Reading the interface of a minibinder against eIF1

The target is eukaryotic translation initiation factor 1 (eIF1), a small protein that helps the ribosome select the start codon. The site spans two of its helices and nearby loops, mixing nonpolar surface with lysines and acidic residues.

Target sequence: MSAIQNLQTFDPFADATKGDDRLPAGTEDYIHIRIQQRNGRKTLTTVQGIATDYDKKKLVKAFKKKFACNGTVIEHPEYGEVIQLQGDQRKNICQFLIEIDLAKEEQLKVHGF

Starting binder, a helical design of 68 residues: SYFLRVANLFLELARRPFGEITDIEVARLVLKFDRLSERMKEKFLSKLSPRQRRIFIMIMERFDRLYQ

The predicted pose of the binder on its target:
Amino acid sequence: MSAIQNLQTFDPFADATKGDDRLPAGTEDYIHIRIQQRNGRKTLTTVQGIATDYDKKKLVKAFKKKFACNGTVIEHPEYGEVIQLQGDQRKNICQFLIEIDLAKEEQLKVHGF
Amino acid sequence: SYFLRVANLFLELARRPFGEITDIEVARLVLKFDRLSERMKEKFLSKLSPRQRRIFIMIMERFDRLYQ
Repeated sequence: MSAIQNLQTFDPFADATKGDDRLPAGTEDYIHIRIQQRNGRKTLTTVQGIATDYDKKKLVKAFKKKFACNGTVIEHPEYGEVIQLQGDQRKNICQFLIEIDLAKEEQLKVHGF
Repeated sequence: SYFLRVANLFLELARRPFGEITDIEVARLVLKFDRLSERMKEKFLSKLSPRQRRIFIMIMERFDRLYQ
């Protein structure tokens, strides 16, 4: 066998048939985006249902920078990690999630008003 | 196949001048790459040429700077 390297870096069919190439969790689940008031004054936006294998801390960093708001990840006993953002960020969240191809428009359930 | 979609996304970015890559494209790649299992991440990185690995590192560092 010659010393010629295979210039293709990936073998798509070998990986697809034998590898760890399963569909990511939560690909078809709904993502719930809610607004709520805290202490009767301030608005919070929560994002629930983003797949568990997304790094929500990185995602919150992107939200905070892009939307110029505070934000955090909270742990919910039933729903797991939920993203909380300061202000009404419903439209901003929807646009960003679609732009990065994390969600399709039909997956986004916006609640409130 | 999800691995192939991530690989093709990176290869498309790697063919372009780095300055033409948008911040949204950087975020898309980083977030999608992070979903790969540790085994698949190692496999992905092992397939990169030295030049491709340098570009990949530059993209990861750019994400950190932009979204700090």

The binder's second helix supplies most of the starting interface. Its Ile24 rests against target Phe96 and Glu99, its Leu31 against target Leu59, and its Arg28, Lys32, Asp34 and Arg35 make polar contacts. Structures and outcomes here are all computed predictions, with no experimental confirmation. Each step mutates the binder and is compared with the running best, initially this design.

Step 1 changes tyrosine 67 to phenylalanine, and the score is essentially unchanged. Near the binder's C terminus, either ring lies against target Lys61, Ala62 and Lys65, suggesting that the hydroxyl adds little. Elsewhere, binder Arg35 loses its hydrogen bond to the backbone of target Ala25. The mutation is not kept.

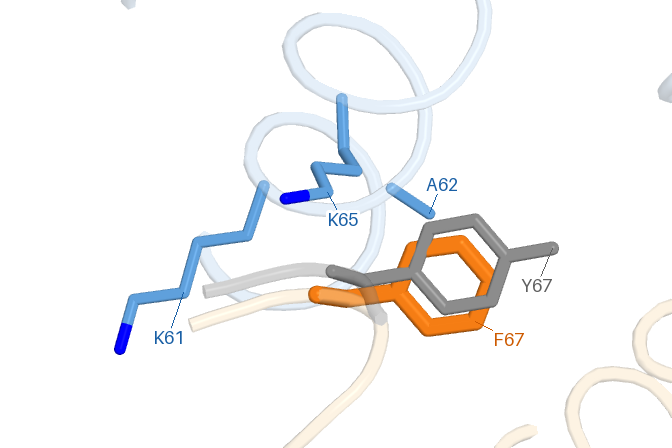
Tyrosine 67 (old side chain, gray) to phenylalanine (new, orange), with target Lys61, Ala62 and Lys65 in blue. The close-ups each come from a single predicted structure, whose polar contacts are dashed; the text follows the consensus of the predictions, so the two can differ.

Step 2, lysine 43 to arginine, gives a comparable predicted binder. Both side chains are positive, and neither makes a lasting contact with the target from this third-helix position. The bond from binder Arg35 to target Ala25 again disappears, and the running best stands.

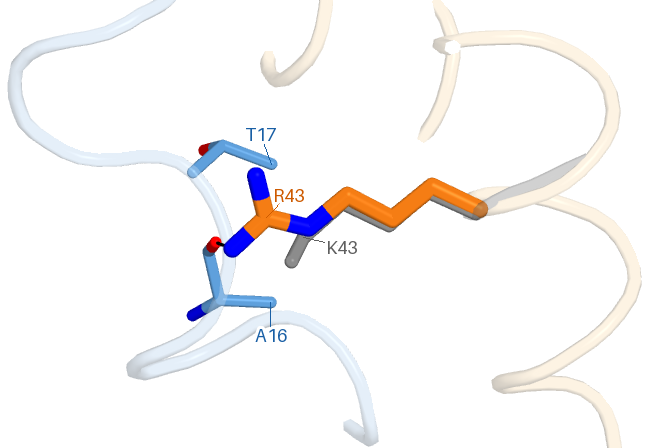
Lysine 43 to arginine near target Ala16 and Thr17, with the old binder laid onto the new pose.

Step 3 pairs arginine 35 to methionine with tyrosine 67 to aspartate, and is far inferior by the score. Binder Arg35 normally forms a salt bridge with target Asp53 and a hydrogen bond with target Tyr54, which methionine cannot reproduce, while aspartate removes the ring beside target Ala62. The variant cannot be placed reliably, and either mutation could be responsible.

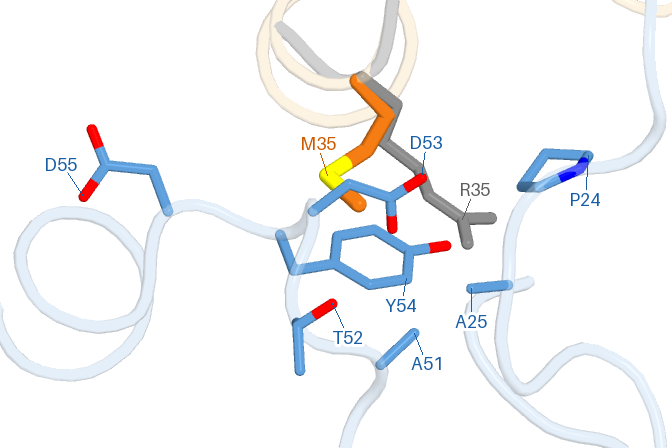
Arginine 35 to methionine, overlaid on the earlier pose, with target Pro24, Asp53 and Tyr54.

Step 4 turns serine 1 to arginine, with no real change in score. At the binder's N terminus, serine hydrogen-bonds to target Asp21, whereas arginine only grazes target Lys18 and Asp21. A bond at a mobile chain end may be worth little. Serine stays.

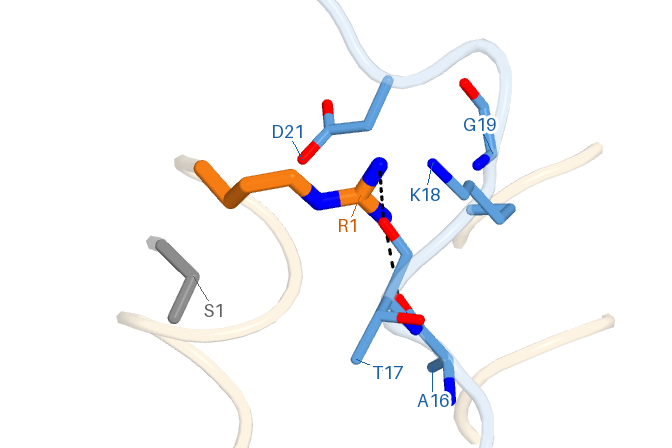
Serine 1 to arginine, with target Lys18 and Asp21.

Step 5, isoleucine 24 to lysine, yields a poorer predicted binder. Isoleucine offers a branched hydrocarbon to target Phe96 and Glu99. Lysine might in principle pair with the glutamate, but the variant has no dependable pose, so the nonpolar contact probably matters more.

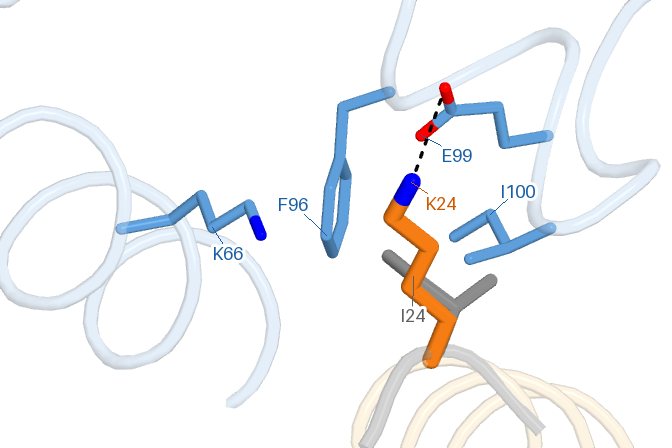
Isoleucine 24 to lysine, with target Phe96, Glu99 and Ile100.

Step 6 changes leucine 31 to histidine, and the result is a far poorer predicted binder. The leucine, midway along the second helix, meets target Leu59; with histidine, the binder's placement becomes uncertain. A likely reason is that burying a polar ring against hydrocarbon costs hydrogen bonds to water without replacing them.

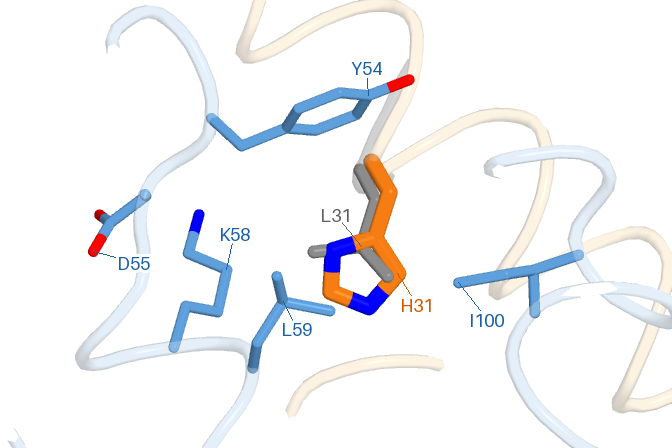
Leucine 31 to histidine, with target Tyr54, Lys58 and Leu59.

Step 7 combines serine 37 to aspartate with leucine 48 to methionine, and scores level with the running best. Both lie in binder loops. Aspartate gives up serine's faint contact with target Asp20, methionine newly brushes target Phe13, and binder Arg35 lets go of target Ala25. Neither mutation is kept.

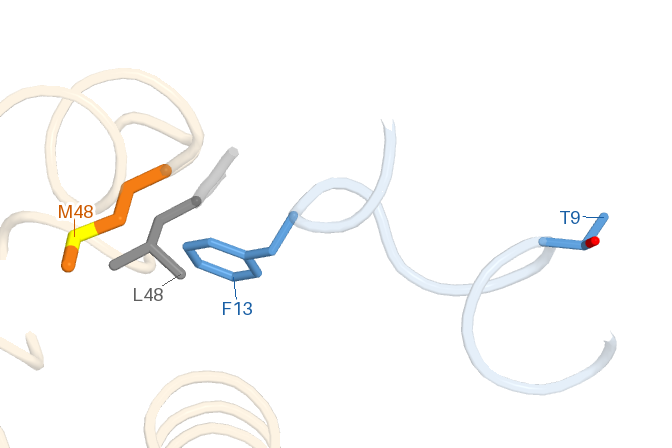
Leucine 48 to methionine, with target Thr9 and Phe13.

Step 8, isoleucine 24 to tryptophan with methionine 40 to asparagine, is greatly inferior by the score. Tryptophan may be too bulky for isoleucine's place against target Phe96, and the shorter asparagine may lose the third helix's contact with target Asp20. No trustworthy pose emerges, and the effects cannot be separated.

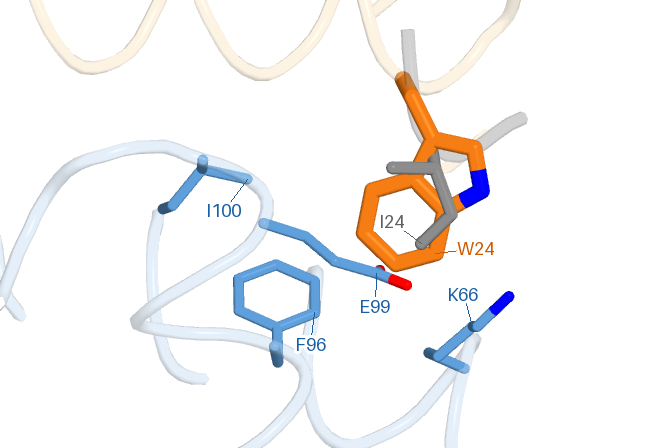
Isoleucine 24 to tryptophan, with target Phe96, Glu99 and Ile100.

Step 9 changes leucine 4 to methionine and aspartate 23 to glutamate, leaving predicted binding about the same. Neither original residue holds a steady contact. Methionine now reaches from the first helix to target Phe13 and Thr17, and glutamate, on the second, just reaches target Lys66. Added contacts need not improve a design, and the pair is set aside.

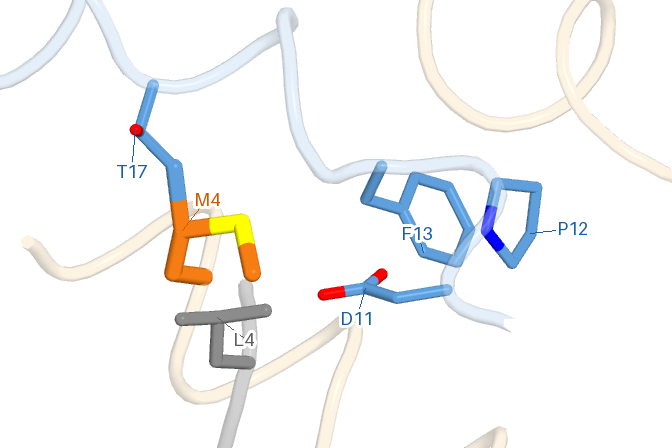
Leucine 4 to methionine, with target Phe13 and Thr17.

Step 10, tyrosine 2 to aspartate, is roughly equal by the score. The tyrosine, in the first helix, leans on target Pro24 and makes a backbone hydrogen bond to target Asp21. Aspartate instead sits near the like charge of target Asp53, the binder shifts, and its Arg35 loses target Pro24 and Ala25. The contacts do not explain why this costs so little. Tyrosine remains.

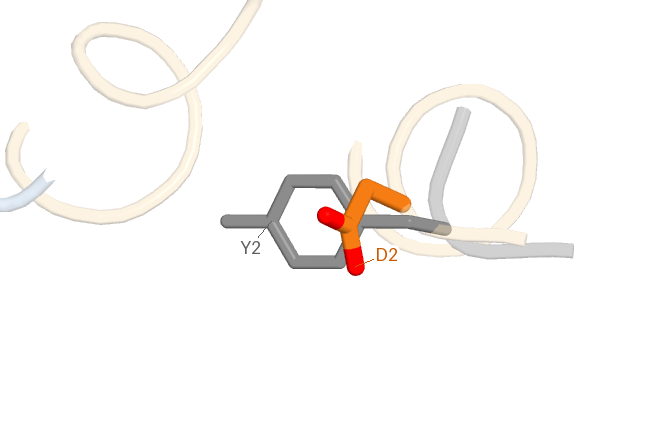
Tyrosine 2 to aspartate, with the old binder laid onto the new pose and no target residue close enough to draw.

Step 11 joins isoleucine 24 to tryptophan with phenylalanine 44 to tyrosine, producing a poorer predicted binder. Its docking is uncertain. Binder Phe44, in the third helix, has no steady contact to lose, so suspicion falls on tryptophan crowding target Phe96, although that mutation is not isolated.

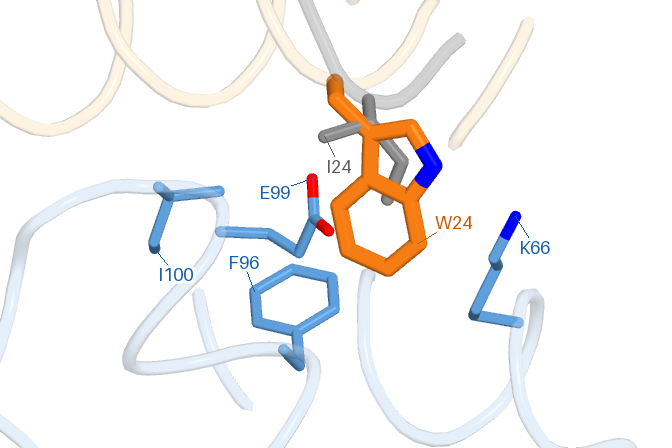
Isoleucine 24 to tryptophan, beside target Lys66, Phe96, Glu99 and Ile100.

Step 12 makes arginine 35 to methionine alone, and is far inferior by the score. This mutation is thus enough to leave the binder without a reliable pose. Methionine could mimic arginine's hydrocarbon stem against target Pro24 and Tyr54, so the loss probably lies in the charged tip, which bonds to target Asp53, Tyr54 and the Ala25 backbone.

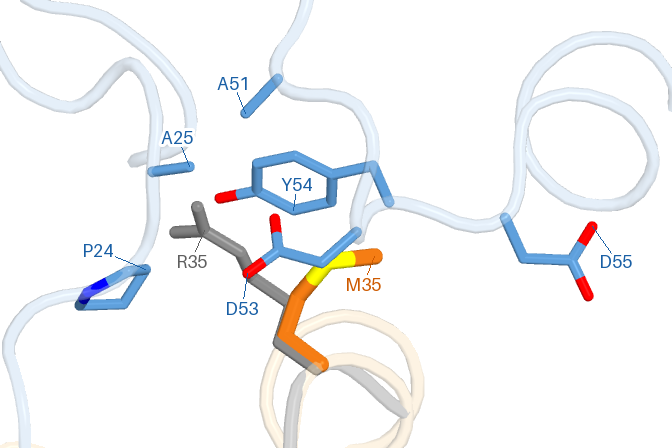
Arginine 35 to methionine, overlaid on the earlier pose, with target Pro24, Ala25, Asp53 and Tyr54.

Step 13 changes lysine 32 to histidine, giving a far better predicted binder. On the second helix, lysine forms a salt bridge with target Asp101 and a hydrogen bond to its backbone. Histidine nestles against target Tyr54 and Asp101 and bonds to the backbones of target Ile100 and Asp101, while binder Arg28 takes over the salt bridge. The compact ring seems to improve the fit without leaving the acid unpaired. This becomes the running best.

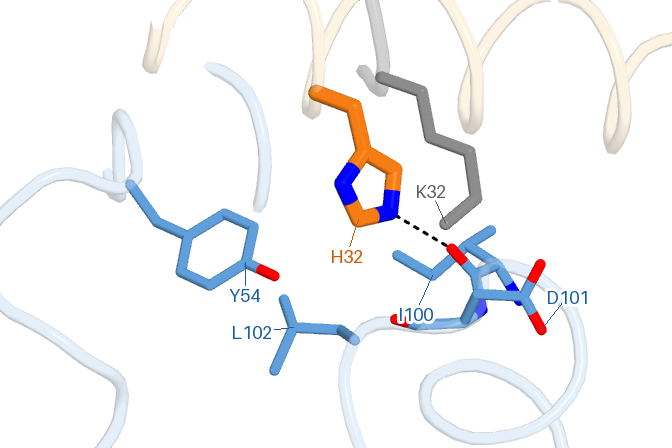
Lysine 32 to histidine, with target Tyr54, Ile100 and Asp101.

Step 14, arginine 35 to methionine with glutamine 52 to leucine, gives a much poorer predicted binder. The complex is no longer well defined. Binder Gln52, in the fourth helix, only skims target Pro12, so losing arginine's bonds to target Asp53 and Tyr54 is the likelier cause, as in step 12.

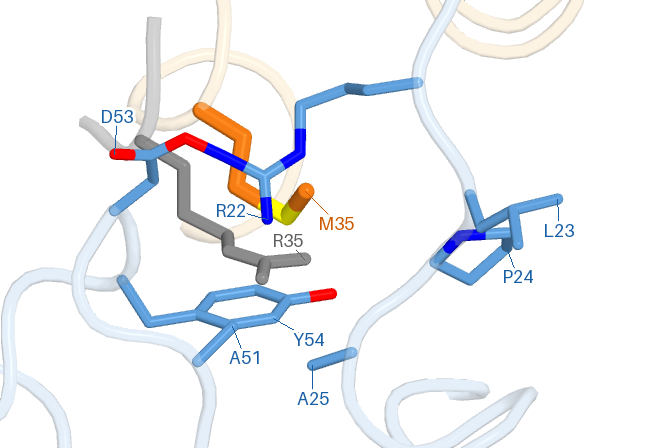
Arginine 35 to methionine, with target Pro24, Asp53 and Tyr54.

Step 15 changes tyrosine 2 to phenylalanine and valine 30 to leucine, and is inferior by the score. Phenylalanine trades tyrosine's packing against target Pro24 for glancing contacts with target Asp21 and Leu23. Binder position 30, on the second helix, grazes target Lys58 either way. Since step 10 loses the Pro24 contact without penalty, the cause is unclear.

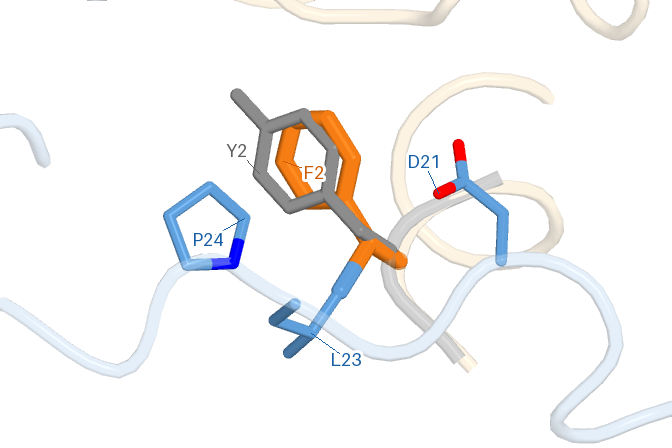
Tyrosine 2 to phenylalanine, with target Asp21, Leu23 and Pro24.

Step 16 pairs aspartate 23 to glutamate with leucine 36 to phenylalanine, and is superior by the score. Neither binder position 23 nor position 36, in the loop after the second helix, steadily touches the target before or after. Binder Lys43 gains a hydrogen bond to the backbone of target Ala16, so the benefit may be indirect. Both mutations are carried forward, with neither credited alone.

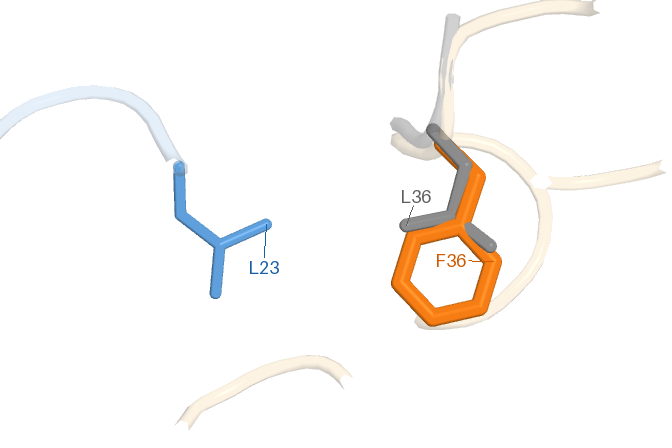
Leucine 36 to phenylalanine, with target Leu23.

Step 17, arginine 35 to methionine with tyrosine 67 to leucine, makes a far poorer predicted binder. It removes both the partner of target Asp53 and the ring against target Lys61, Ala62 and Lys65, and no credible pose remains. Because losing the arginine is so damaging alone, this says little about the leucine.

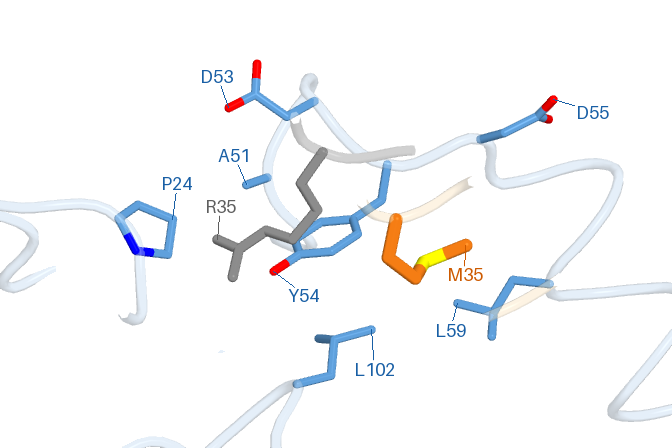
Arginine 35 to methionine, among target Pro24, Asp53, Tyr54 and Asp55.

Step 18 changes tyrosine 67 to phenylalanine, and the result is a better predicted binder. The ring keeps target Lys61, Ala62 and Lys65 and adds target Lys66, which also forms a salt bridge with binder Glu23. Binder Lys43 loses its bond to target Ala16. The same mutation makes no difference in step 1, so its value appears to depend on the intervening changes, perhaps the longer acid at binder position 23. It joins the running best.

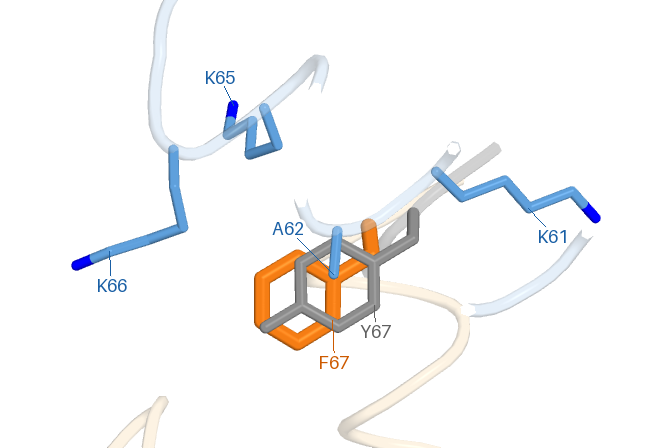
Tyrosine 67 to phenylalanine, with target Lys61, Ala62, Lys65 and Lys66.

Step 19, alanine 27 to valine with leucine 66 to glutamate, proves superior by the score. On the second helix, alanine scarcely reaches target Phe96 and Ile100, whereas valine packs against both and against target Ala62. On the fourth, glutamate replaces leucine's light touch on target Lys65 with a backbone hydrogen bond. Binder Glu23 gains a salt bridge to that lysine, while binder Phe67 leaves target Lys66. Fuller packing and better charge matching may both contribute, and both mutations are kept.

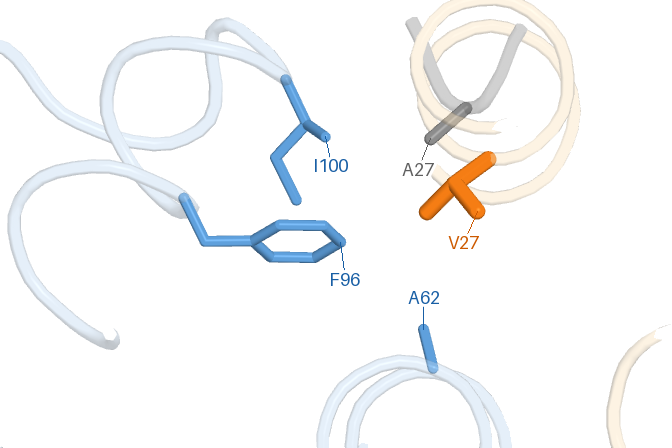
Alanine 27 to valine, with target Ala62, Phe96 and Ile100.

The best design overall carries Glu23, Val27, His32, Phe36, Glu66 and Phe67. It is a far better predicted binder than the start, with a confidently modelled interface.

Final sequence: SYFLRVANLFLELARRPFGEITEIEVVRLVLHFDRFSERMKEKFLSKLSPRQRRIFIMIMERFDREFQ

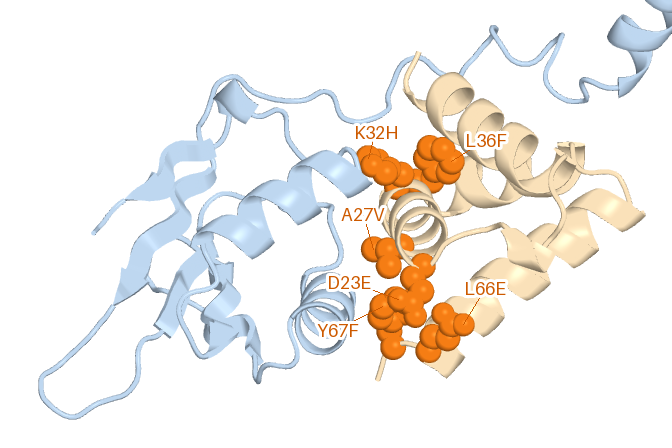
The final complex, with the target pale blue, the binder pale orange and side chains that differ from the start as orange spheres.

The predictions favor a binder whose second helix lays modest nonpolar side chains, Ile24, Val27 and Leu31, across target Leu59, Ala62, Phe96 and Ile100. Beside them they favor specific polar partners: arginine at binder position 35 for target Asp53 and Tyr54, and histidine at 32 for the backbone of target Ile100 and Asp101. Binder Arg28 and Asp34 bond to target Glu99 and Lys58 respectively, though no mutation tests them.

Near target Lys65 and Lys66, the favored combination is phenylalanine at binder position 67 with glutamates at 23 and 66, the acids being supported only by paired mutations. In the final model, binder Phe3, Leu4, Ala7, Leu11, Phe44, Lys47 and Leu48 also form a largely nonpolar cradle for target Phe13, whose contribution is not isolated.

The predictions argue against methionine at binder position 35, a polar ring at 31, and lysine or, probably, a bulky aromatic at 24. The binder's N terminus and position 43 appear more tolerant, but the changes tried there bring no predicted gain.